# A Nanobody Against the Pyocin Activator Protein PrtN

The target was the pyocin activator protein PrtN from *Pseudoalteromonas luteoviolacea*, and the binder was a nanobody, a single antibody domain that reads its target through three loops, CDR1, CDR2 and CDR3.

Target sequence: MSAVSGNLPSGSTHSDSGKPDFEKVLVAKYGVLIPPAEVWRVLGYPSHNAYRKAIQKKELPIPVFQINNRKGRFAFSIDVANWMNRIWEEKVTKNI

Starting nanobody sequence: QVQLQESGGGLVQAGGSLRLSCTASGRTSIIGSMGWFRQAPGKEREFVATVISSGSFADYADSVKGRFTISRDNAKNTVYLQMNSLKPEDTAVYYCAAAKNYFSDKPSRVDYWGQGTQVTVSS

In silico complex, binder last:
Amino acid sequence: MSAVSGNLPSGSTHSDSGKPDFEKVLVAKYGVLIPPAEVWRVLGYPSHNAYRKAIQKKELPIPVFQINNRKGRFAFSIDVANWMNRIWEEKVTKNI
Amino acid sequence: QVQLQESGGGLVQAGGSLRLSCTASGRTSIIGSMGWFRQAPGKEREFVATVISSGSFADYADSVKGRFTISRDNAKNTVYLQMNSLKPEDTAVYYCAAAKNYFSDKPSRVDYWGQGTQVTVSS
């Protein structure tokens, strides 16, 4: 049952009404924490340098944070997912 | 369109406490963060506190750390600012702020403002 709904090749019928479950996708790939090497890519920055500049300017769309004894800055998958949901909502409103 | 309504302002003696509330209505699904700024007469509007929609992260201006606590109730689309150990310099109009993206000390990142609520701390 669930596999059929999750595997429906008729993604075109889901694309009309279906928003991806971004949290489940991100958690399946990374767990609850997105590692520093991936955060900038997941946020869609064209380079790590562009991402670093956005950090310096305090222009990131979500908070990122350091964890003791680990290099780099992490992000919670839930915060990235919520950001993606907001983008999706705005795209739907703009197209209507 | 998002509308913000503040409440809980008033007059309080130094050392006292006050709790501000801000409820969001309208298109609240696009709100990524909510928080508070304040503005004293003749001064620029300054950051007080912020919290991301998940509740996973909150930040505070140095001047209020340890005294103020921001929290949120997502079921009510409401954020609270618990203000303890109030000082006369905390006197200001407190503005609820909301944004699509996370914000901290930059008011230019705020997308929606409330009308403000007066907090007056008497010595």

Both chains are numbered sequentially from the first residue shown. The structures and the outcomes alike were computed; no effect described here has been tested by experiment.

The site on the target combined two surfaces. One was a loop running from K58 to F65, rich in proline and other nonpolar residues. The other was helical and strongly charged, with D79, R86, E89 and E90 close to N82 and T93. In the starting design, CDR3 lay along the loop: binder Y102 covered target I62 and P63, while binder D105 paired with target K58. CDR2 reached both surfaces through I52, S54, S56 and F57, and CDR1 touched the helical side through R27. Each variant below was built on the incumbent, the best design so far, and judged against it.

1. The first variant was K100S/Y102L, two changes in CDR3. K100 formed a salt bridge with target E90 and a hydrogen bond from its own backbone to R86; Y102 lay against I62 and P63 and shared a backbone-to-backbone hydrogen bond with P61. What was modelled here appeared to leave binding to the target unaffected, and the incumbent stayed. S100 kept the backbone bond but lost the salt bridge, while L102 kept every contact of the tyrosine. Leucine is also nonpolar, which probably let it serve on this part of the loop.

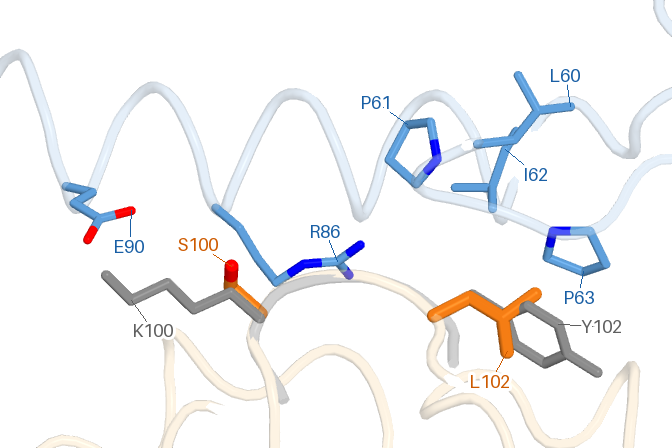
Close-up of K100S/Y102L, with the old side chains in gray, the new ones in orange and target residues L60, P61, I62, P63, R86 and E90 in blue. In every panel, a dashed line is a polar contact in that particular model; the text counts only contacts that most of the models share.

2. The next variant was S53W in CDR2. S53 was a small polar residue that only grazed target N82 and R86. With tryptophan introduced, the predicted verdict for binding was impairment, and the incumbent was retained. W53 settled into no lasting contact with the target, and binder R27 lost its contact with T93. A large, mostly nonpolar ring probably found little to suit it beside a polar and a charged residue.

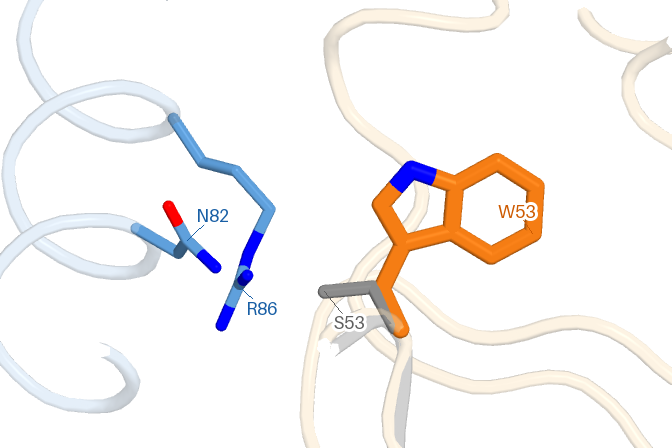
Close-up of S53W beside target residues N82 and R86.

3. The variant S29L altered CDR1, where S29 made only slight contact with target R86 and E89. The variant's engagement with the target was predicted to remain steady, so the serine was kept. L29 did lie more firmly against E89. A nonpolar side chain has little to offer an acidic one, which may be why the added contact brought no expected gain.

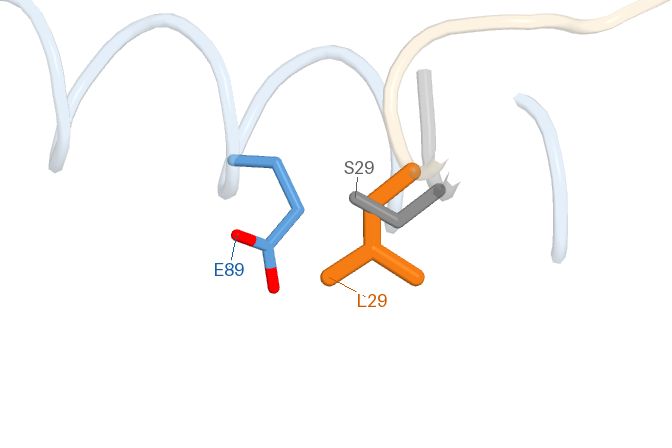
Close-up of S29L beside target residue E89.

4. The variant Y102M returned to the CDR3 tyrosine that covered I62 and P63. What was modelled was a flexible, nonpolar chain in place of an aromatic ring, and it appeared to leave binding unaffected; the incumbent stood. M102 touched L60 as well as I62 and P63 and kept the backbone bond to P61. Some CDR2 contacts were lost, among them those of I52 with I62 and D79. As with leucine, nonpolar character seemed to suffice here without the ring.

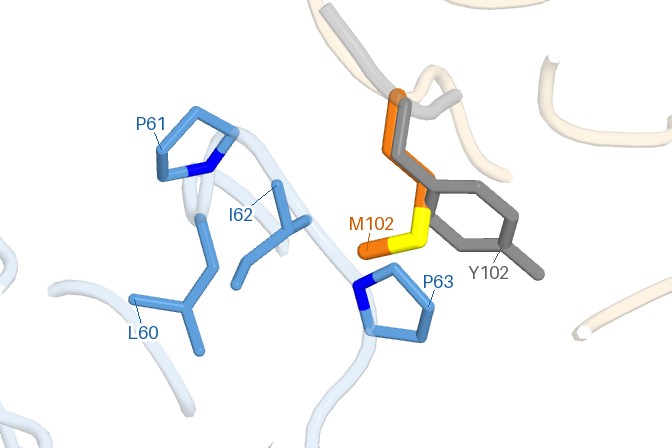
Close-up of Y102M against the target loop residues L60, P61, I62 and P63.

5. The variant I52L/R109K joined a CDR2 change to one in CDR3. I52 touched I62, P63 and D79; the side chain of R109 bonded to the backbone of E59 and L60 and lay against E59. With both changes introduced, the predicted verdict was a large impairment, and neither was kept. The model reached no trustworthy placement of this variant on the target, so its new contacts cannot be read. Both changes were conservative in kind, and nothing here shows which did the harm.

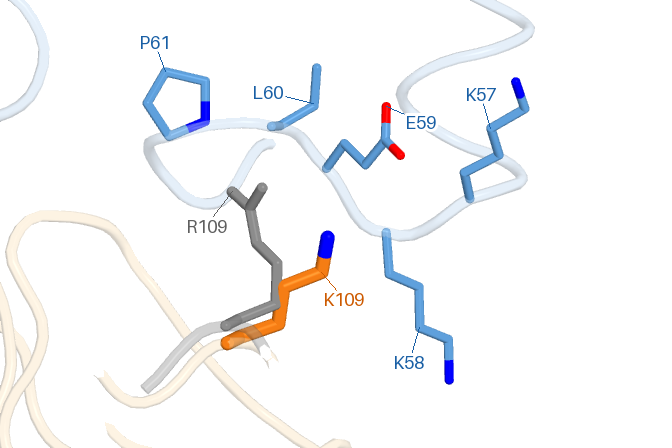
Close-up of R109K, one of the two changes in I52L/R109K, with target residues K57, K58, E59, L60 and P61.

6. The variant I52T/F57Y changed two CDR2 residues that met the nonpolar loop: I52 touched I62, P63 and D79, and F57 touched P63. The variant's engagement with the target was predicted to fade, and the incumbent remained. T52 kept only P63, whereas Y57 held P63 and added F65. The smaller, more polar threonine may have cost nonpolar contact, but the two changes were not separated.

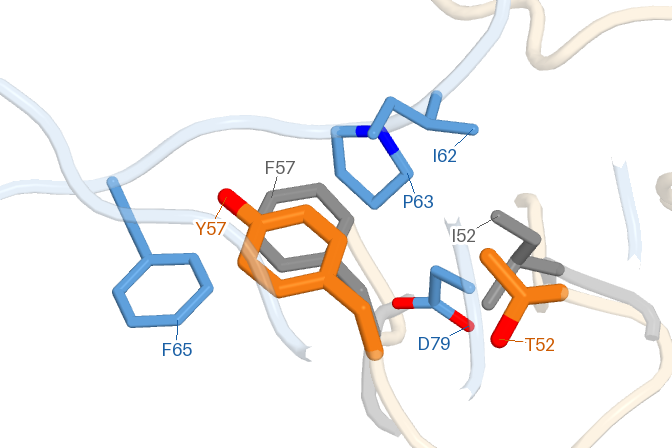
Close-up of I52T/F57Y with target residues I62, P63, F65 and D79.

7. The variant F57M tested position 57 alone, where the phenylalanine rested on target P63. What was modelled was a flexible nonpolar chain in place of the ring, and it appeared to enhance binding. F57M was carried forward into a new incumbent. M57 held P63 and also reached F65, an added nonpolar contact that may have helped. Y57 had reached F65 too, in a weaker-ranked pair, so that contact alone is not a full explanation.

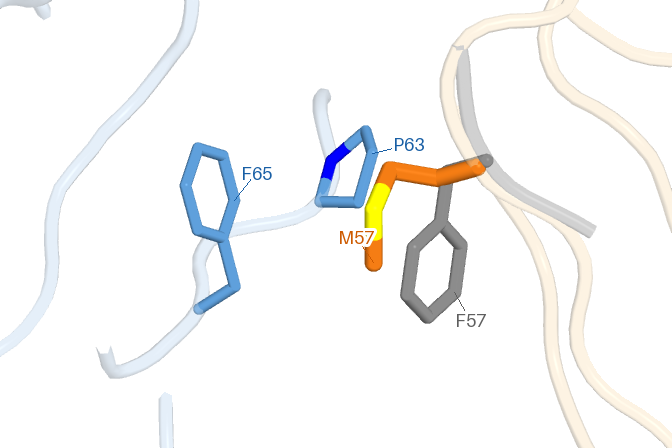
Close-up of F57M with target residues P63 and F65.

8. The variant Y102N, built on the M57 design, placed a polar amide where Y102 had covered I62 and P63. With this change introduced, the predicted verdict was impairment, and Y102 was retained. N102 still touched both residues and kept the backbone bond to P61, but binder K106 lost its side-chain bond to the backbone of K57. Asparagine is smaller and more polar than tyrosine, leucine or methionine, and was probably a poorer partner for a nonpolar loop.

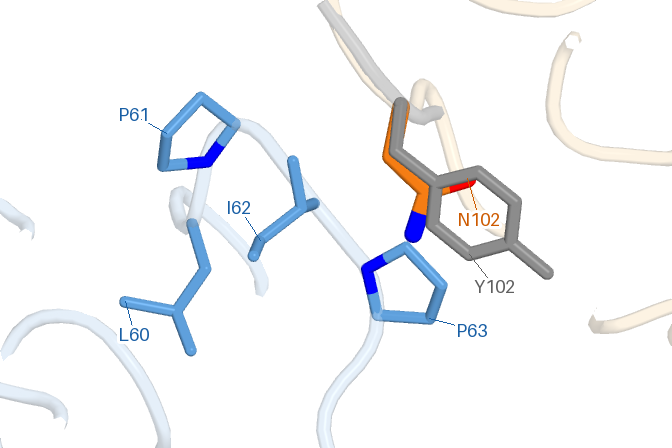
Close-up of Y102N against target residues L60, P61, I62 and P63.

9. The variant R109T shortened the CDR3 arginine whose side chain bonded to the backbone of target E59 and L60. The variant's engagement with the target was expected to fade, and R109 was kept. T109 made no lasting contact, and binder R27 lost its bond to the backbone of E89. Threonine is too short and carries no charge, so it probably could not replace the arginine beside acidic E59.

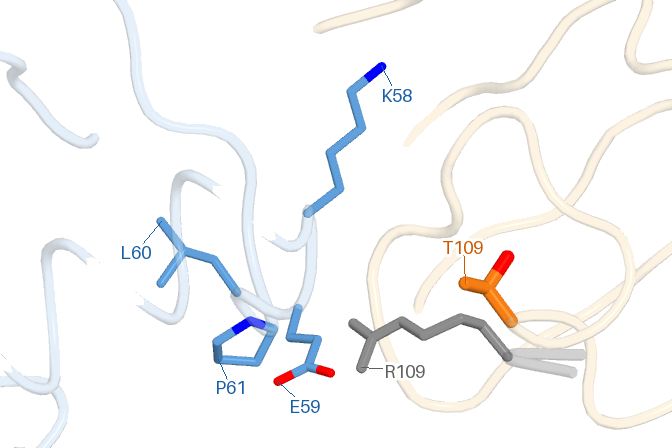
Close-up of R109T with target residues K58, E59, L60 and P61.

10. The variant S53D/N101D brought in two acids. S53 in CDR2 grazed N82 and R86; N101 in CDR3 lay against P61. What was modelled appeared to enhance binding, and both changes were carried forward. D53 formed a salt bridge with R86 and a hydrogen bond with N82, though it also sat near D79, a like charge. D101 touched P61 just as the asparagine had. The new charge pairing at R86 is a likely contributor, but the pair was tested together and the credit cannot be divided.

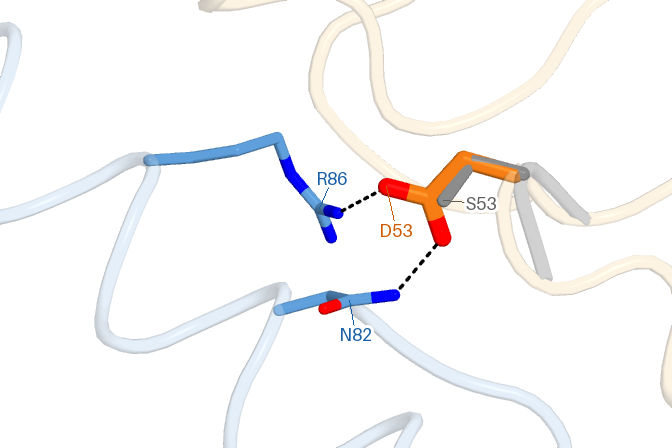
Close-up of S53D, one of the two changes in S53D/N101D, with target residues N82 and R86.

11. The variant I31L/S56P combined a CDR1 change with one in CDR2. I31 only brushed R86, while S56 touched F76 and formed a hydrogen bond with D79. With both introduced, the predicted verdict was a large impairment, and the incumbent stayed. L31 brushed R86 as before, but P56 kept no lasting contact, and D53 lost its contacts with N82. Proline's side chain cannot form hydrogen bonds, so the lost bond to D79 may account for part of the decline.

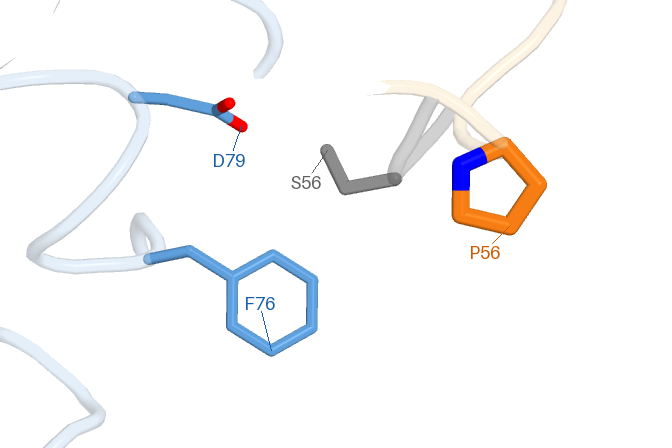
Close-up of S56P, one of the two changes in I31L/S56P, with target residues F76 and D79.

12. The variant Y102L was now tried alone, on the incumbent carrying D53, M57 and D101. Y102 still covered I62 and P63. The variant's engagement with the target was predicted to remain steady, and the tyrosine was kept. L102 repeated the tyrosine's contacts, including the backbone bond to P61, although M57 lost F65. Again, a nonpolar side chain seemed to be enough at this position.

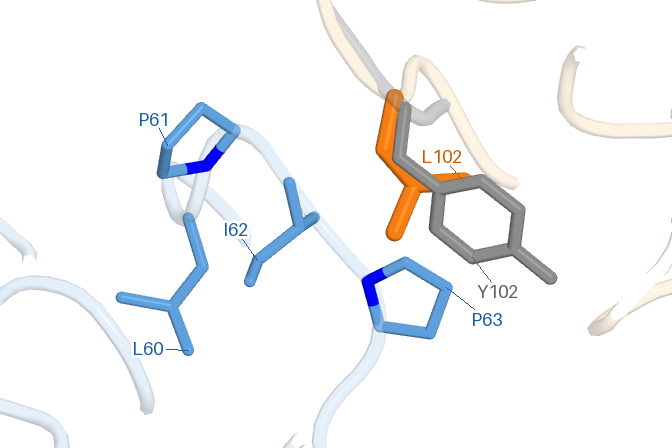
Close-up of Y102L with target residues L60, P61, I62 and P63.

13. The variant I31L isolated the CDR1 change, at a residue that only brushed R86. What was modelled appeared to leave binding unaffected, and I31 stayed. L31 touched R86 just as lightly, while S29 lost its contact with E89. The two residues are alike in size and polarity, which fits the result. It also suggests that the large predicted loss for I31L/S56P came mainly from S56P.

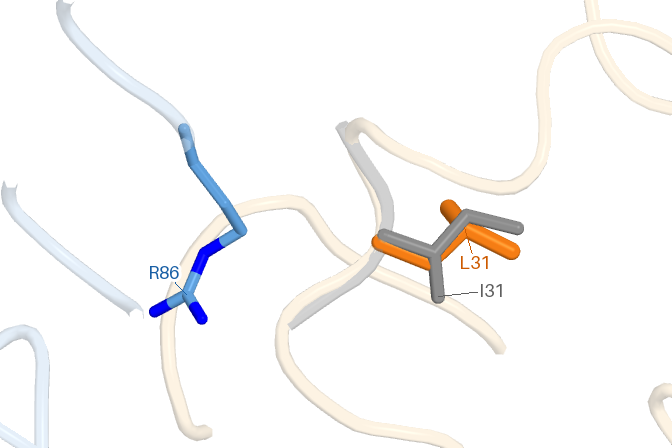
Close-up of I31L beside target residue R86.

14. The variant D101T removed one of the two acids gained earlier, at a CDR3 residue lying against P61. With threonine introduced, the predicted verdict was impairment, and D101 was retained. T101 still touched P61, and K100 gained contact with E90, while I52 lost D79. These contacts do not explain the result; the loss of a negative charge may matter, but no charged partner was seen for it.

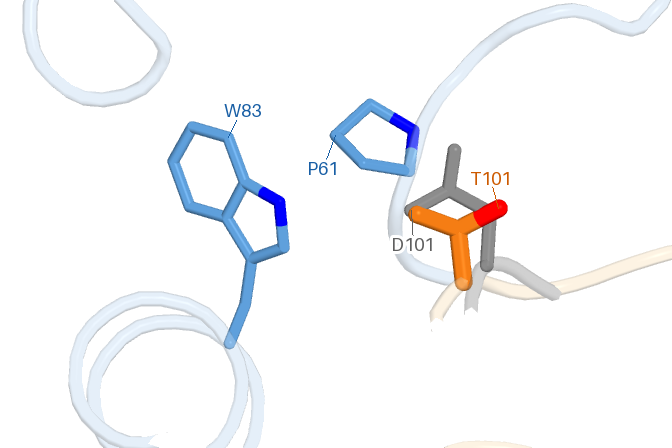
Close-up of D101T with target residues P61 and W83.

15. The variant I30G stripped the side chain from a CDR1 residue that lightly touched R86, E89 and E90. The variant's engagement with the target was predicted to remain steady, and the incumbent was unchanged. G30 kept only a slight touch on R86. The isoleucine was probably contributing little beside these charged residues.

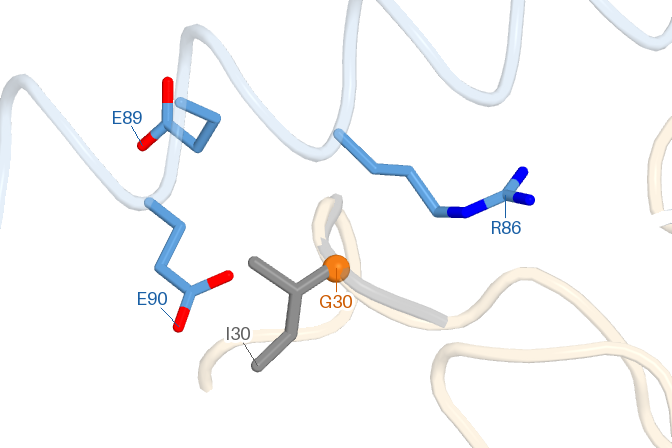
Close-up of I30G with target residues R86, E89 and E90.

16. The variant D105W replaced the CDR3 acid that formed a salt bridge with target K58. What was modelled appeared to impair binding, and D105 stayed. W105 held no lasting contact with the target, even though R27 gained T93 and K100 gained E90. Tryptophan has no charge to offer a lysine, so the lost salt bridge is the likely reason.

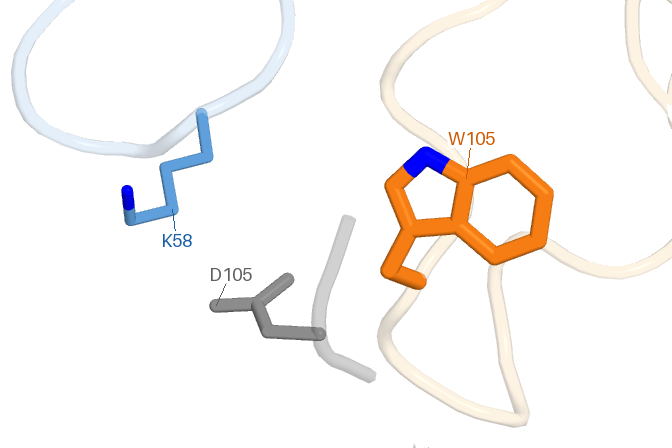
Close-up of D105W beside target residue K58.

17. The variant D53W put tryptophan in place of the CDR2 acid that paired with R86 and bonded to N82. With this change introduced, the predicted verdict was a large impairment, and D53 was retained. W53 found no lasting contact. Losing the charge pairing with R86 probably weighed heavily, and the bulky ring had also fared poorly here in place of serine.

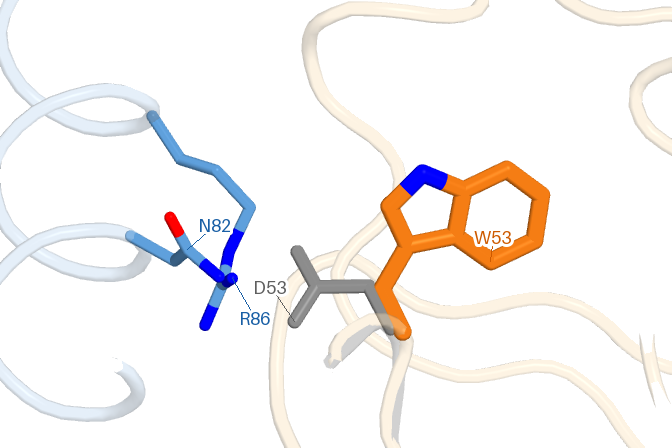
Close-up of D53W with target residues N82 and R86.

18. The variant I30L exchanged one nonpolar CDR1 residue for another, at a position lightly touching R86, E89 and E90. The variant's engagement with the target was expected to remain steady, and I30 was kept. L30 lay more firmly against E89 and E90, while S29 lost E89. More nonpolar contact with acidic residues probably adds little.

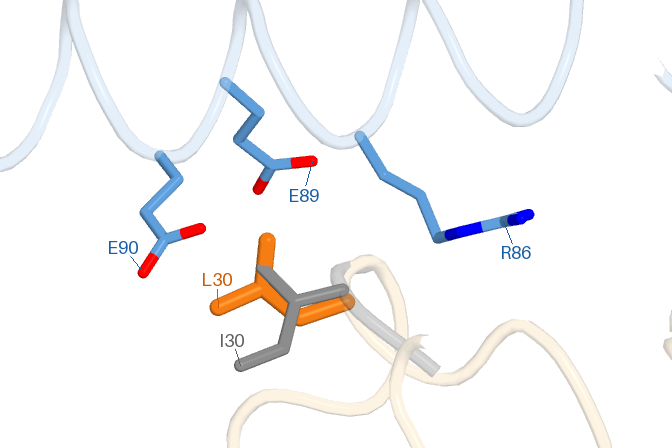
Close-up of I30L with target residues R86, E89 and E90.

19. The variant M57R changed the CDR2 methionine that touched P63 and F65. What was modelled was a long, charged chain in its place, and it appeared to enhance binding; M57R was carried forward. R57 gave up F65 but kept P63, and its side chain gained a hydrogen bond to the backbone of V64. That polar bond, added while contact with the proline was kept, may explain the gain.

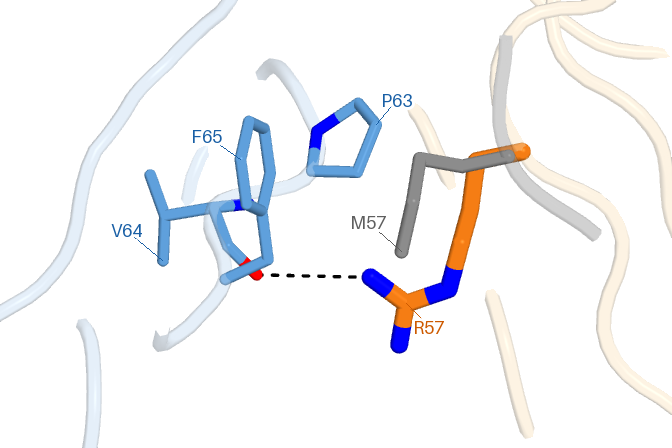
Close-up of M57R with target residues P63, V64 and F65.

The best design overall was this last incumbent, which differs from the start by S53D, F57R and N101D. It was predicted to bind far better than the starting nanobody, with a confidently modelled interface.

Final nanobody sequence: QVQLQESGGGLVQAGGSLRLSCTASGRTSIIGSMGWFRQAPGKEREFVATVIDSGSRADYADSVKGRFTISRDNAKNTVYLQMNSLKPEDTAVYYCAAAKDYFSDKPSRVDYWGQGTQVTVSS

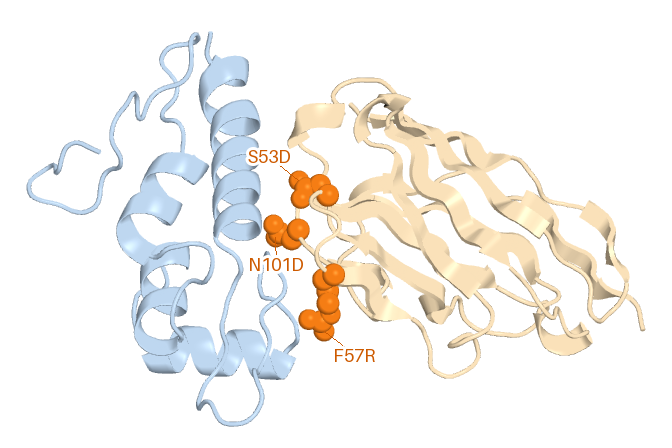
The whole final complex, with the target in pale blue, the nanobody in pale orange and the side chains that differ from the start as orange spheres.

**What this target wants from a binder**

The predictions favor a binder that treats the two surfaces differently. Against the nonpolar loop, position 102 wants a sizeable nonpolar or aromatic side chain: tyrosine, leucine and methionine ranked alike, and asparagine ranked lower. Position 57 favors a long, flexible chain that stays on P63, with arginine, which also bonds to the backbone of V64, ahead of methionine, and methionine ahead of phenylalanine. Isoleucine at 52 is the safe choice, though its replacements were tested only alongside other changes.

Charge should be matched to the target residue it faces. An acid at 53 suits R86 and N82, and tryptophan there should be avoided. An acid at 105 suits K58. Arginine at 109 suits E59 and the nearby backbone; threonine was predicted to be worse, while lysine was tried only in a pair. Aspartate at 101 is favored over threonine for reasons the contacts do not show, and its advantage over asparagine was never isolated. Serine at 56, which bonds to D79, is best kept, and proline avoided there.

Other positions appear tolerant. Changes at 29, 30 and 31 in CDR1 made no predicted difference, even when they added nonpolar contact with E89 or E90. The salt bridge from K100 to E90 may also be dispensable, since its loss, together with Y102L, left the prediction unchanged. New contact is therefore not a gain in itself: the predictions favor contacts whose chemistry suits the residue they meet.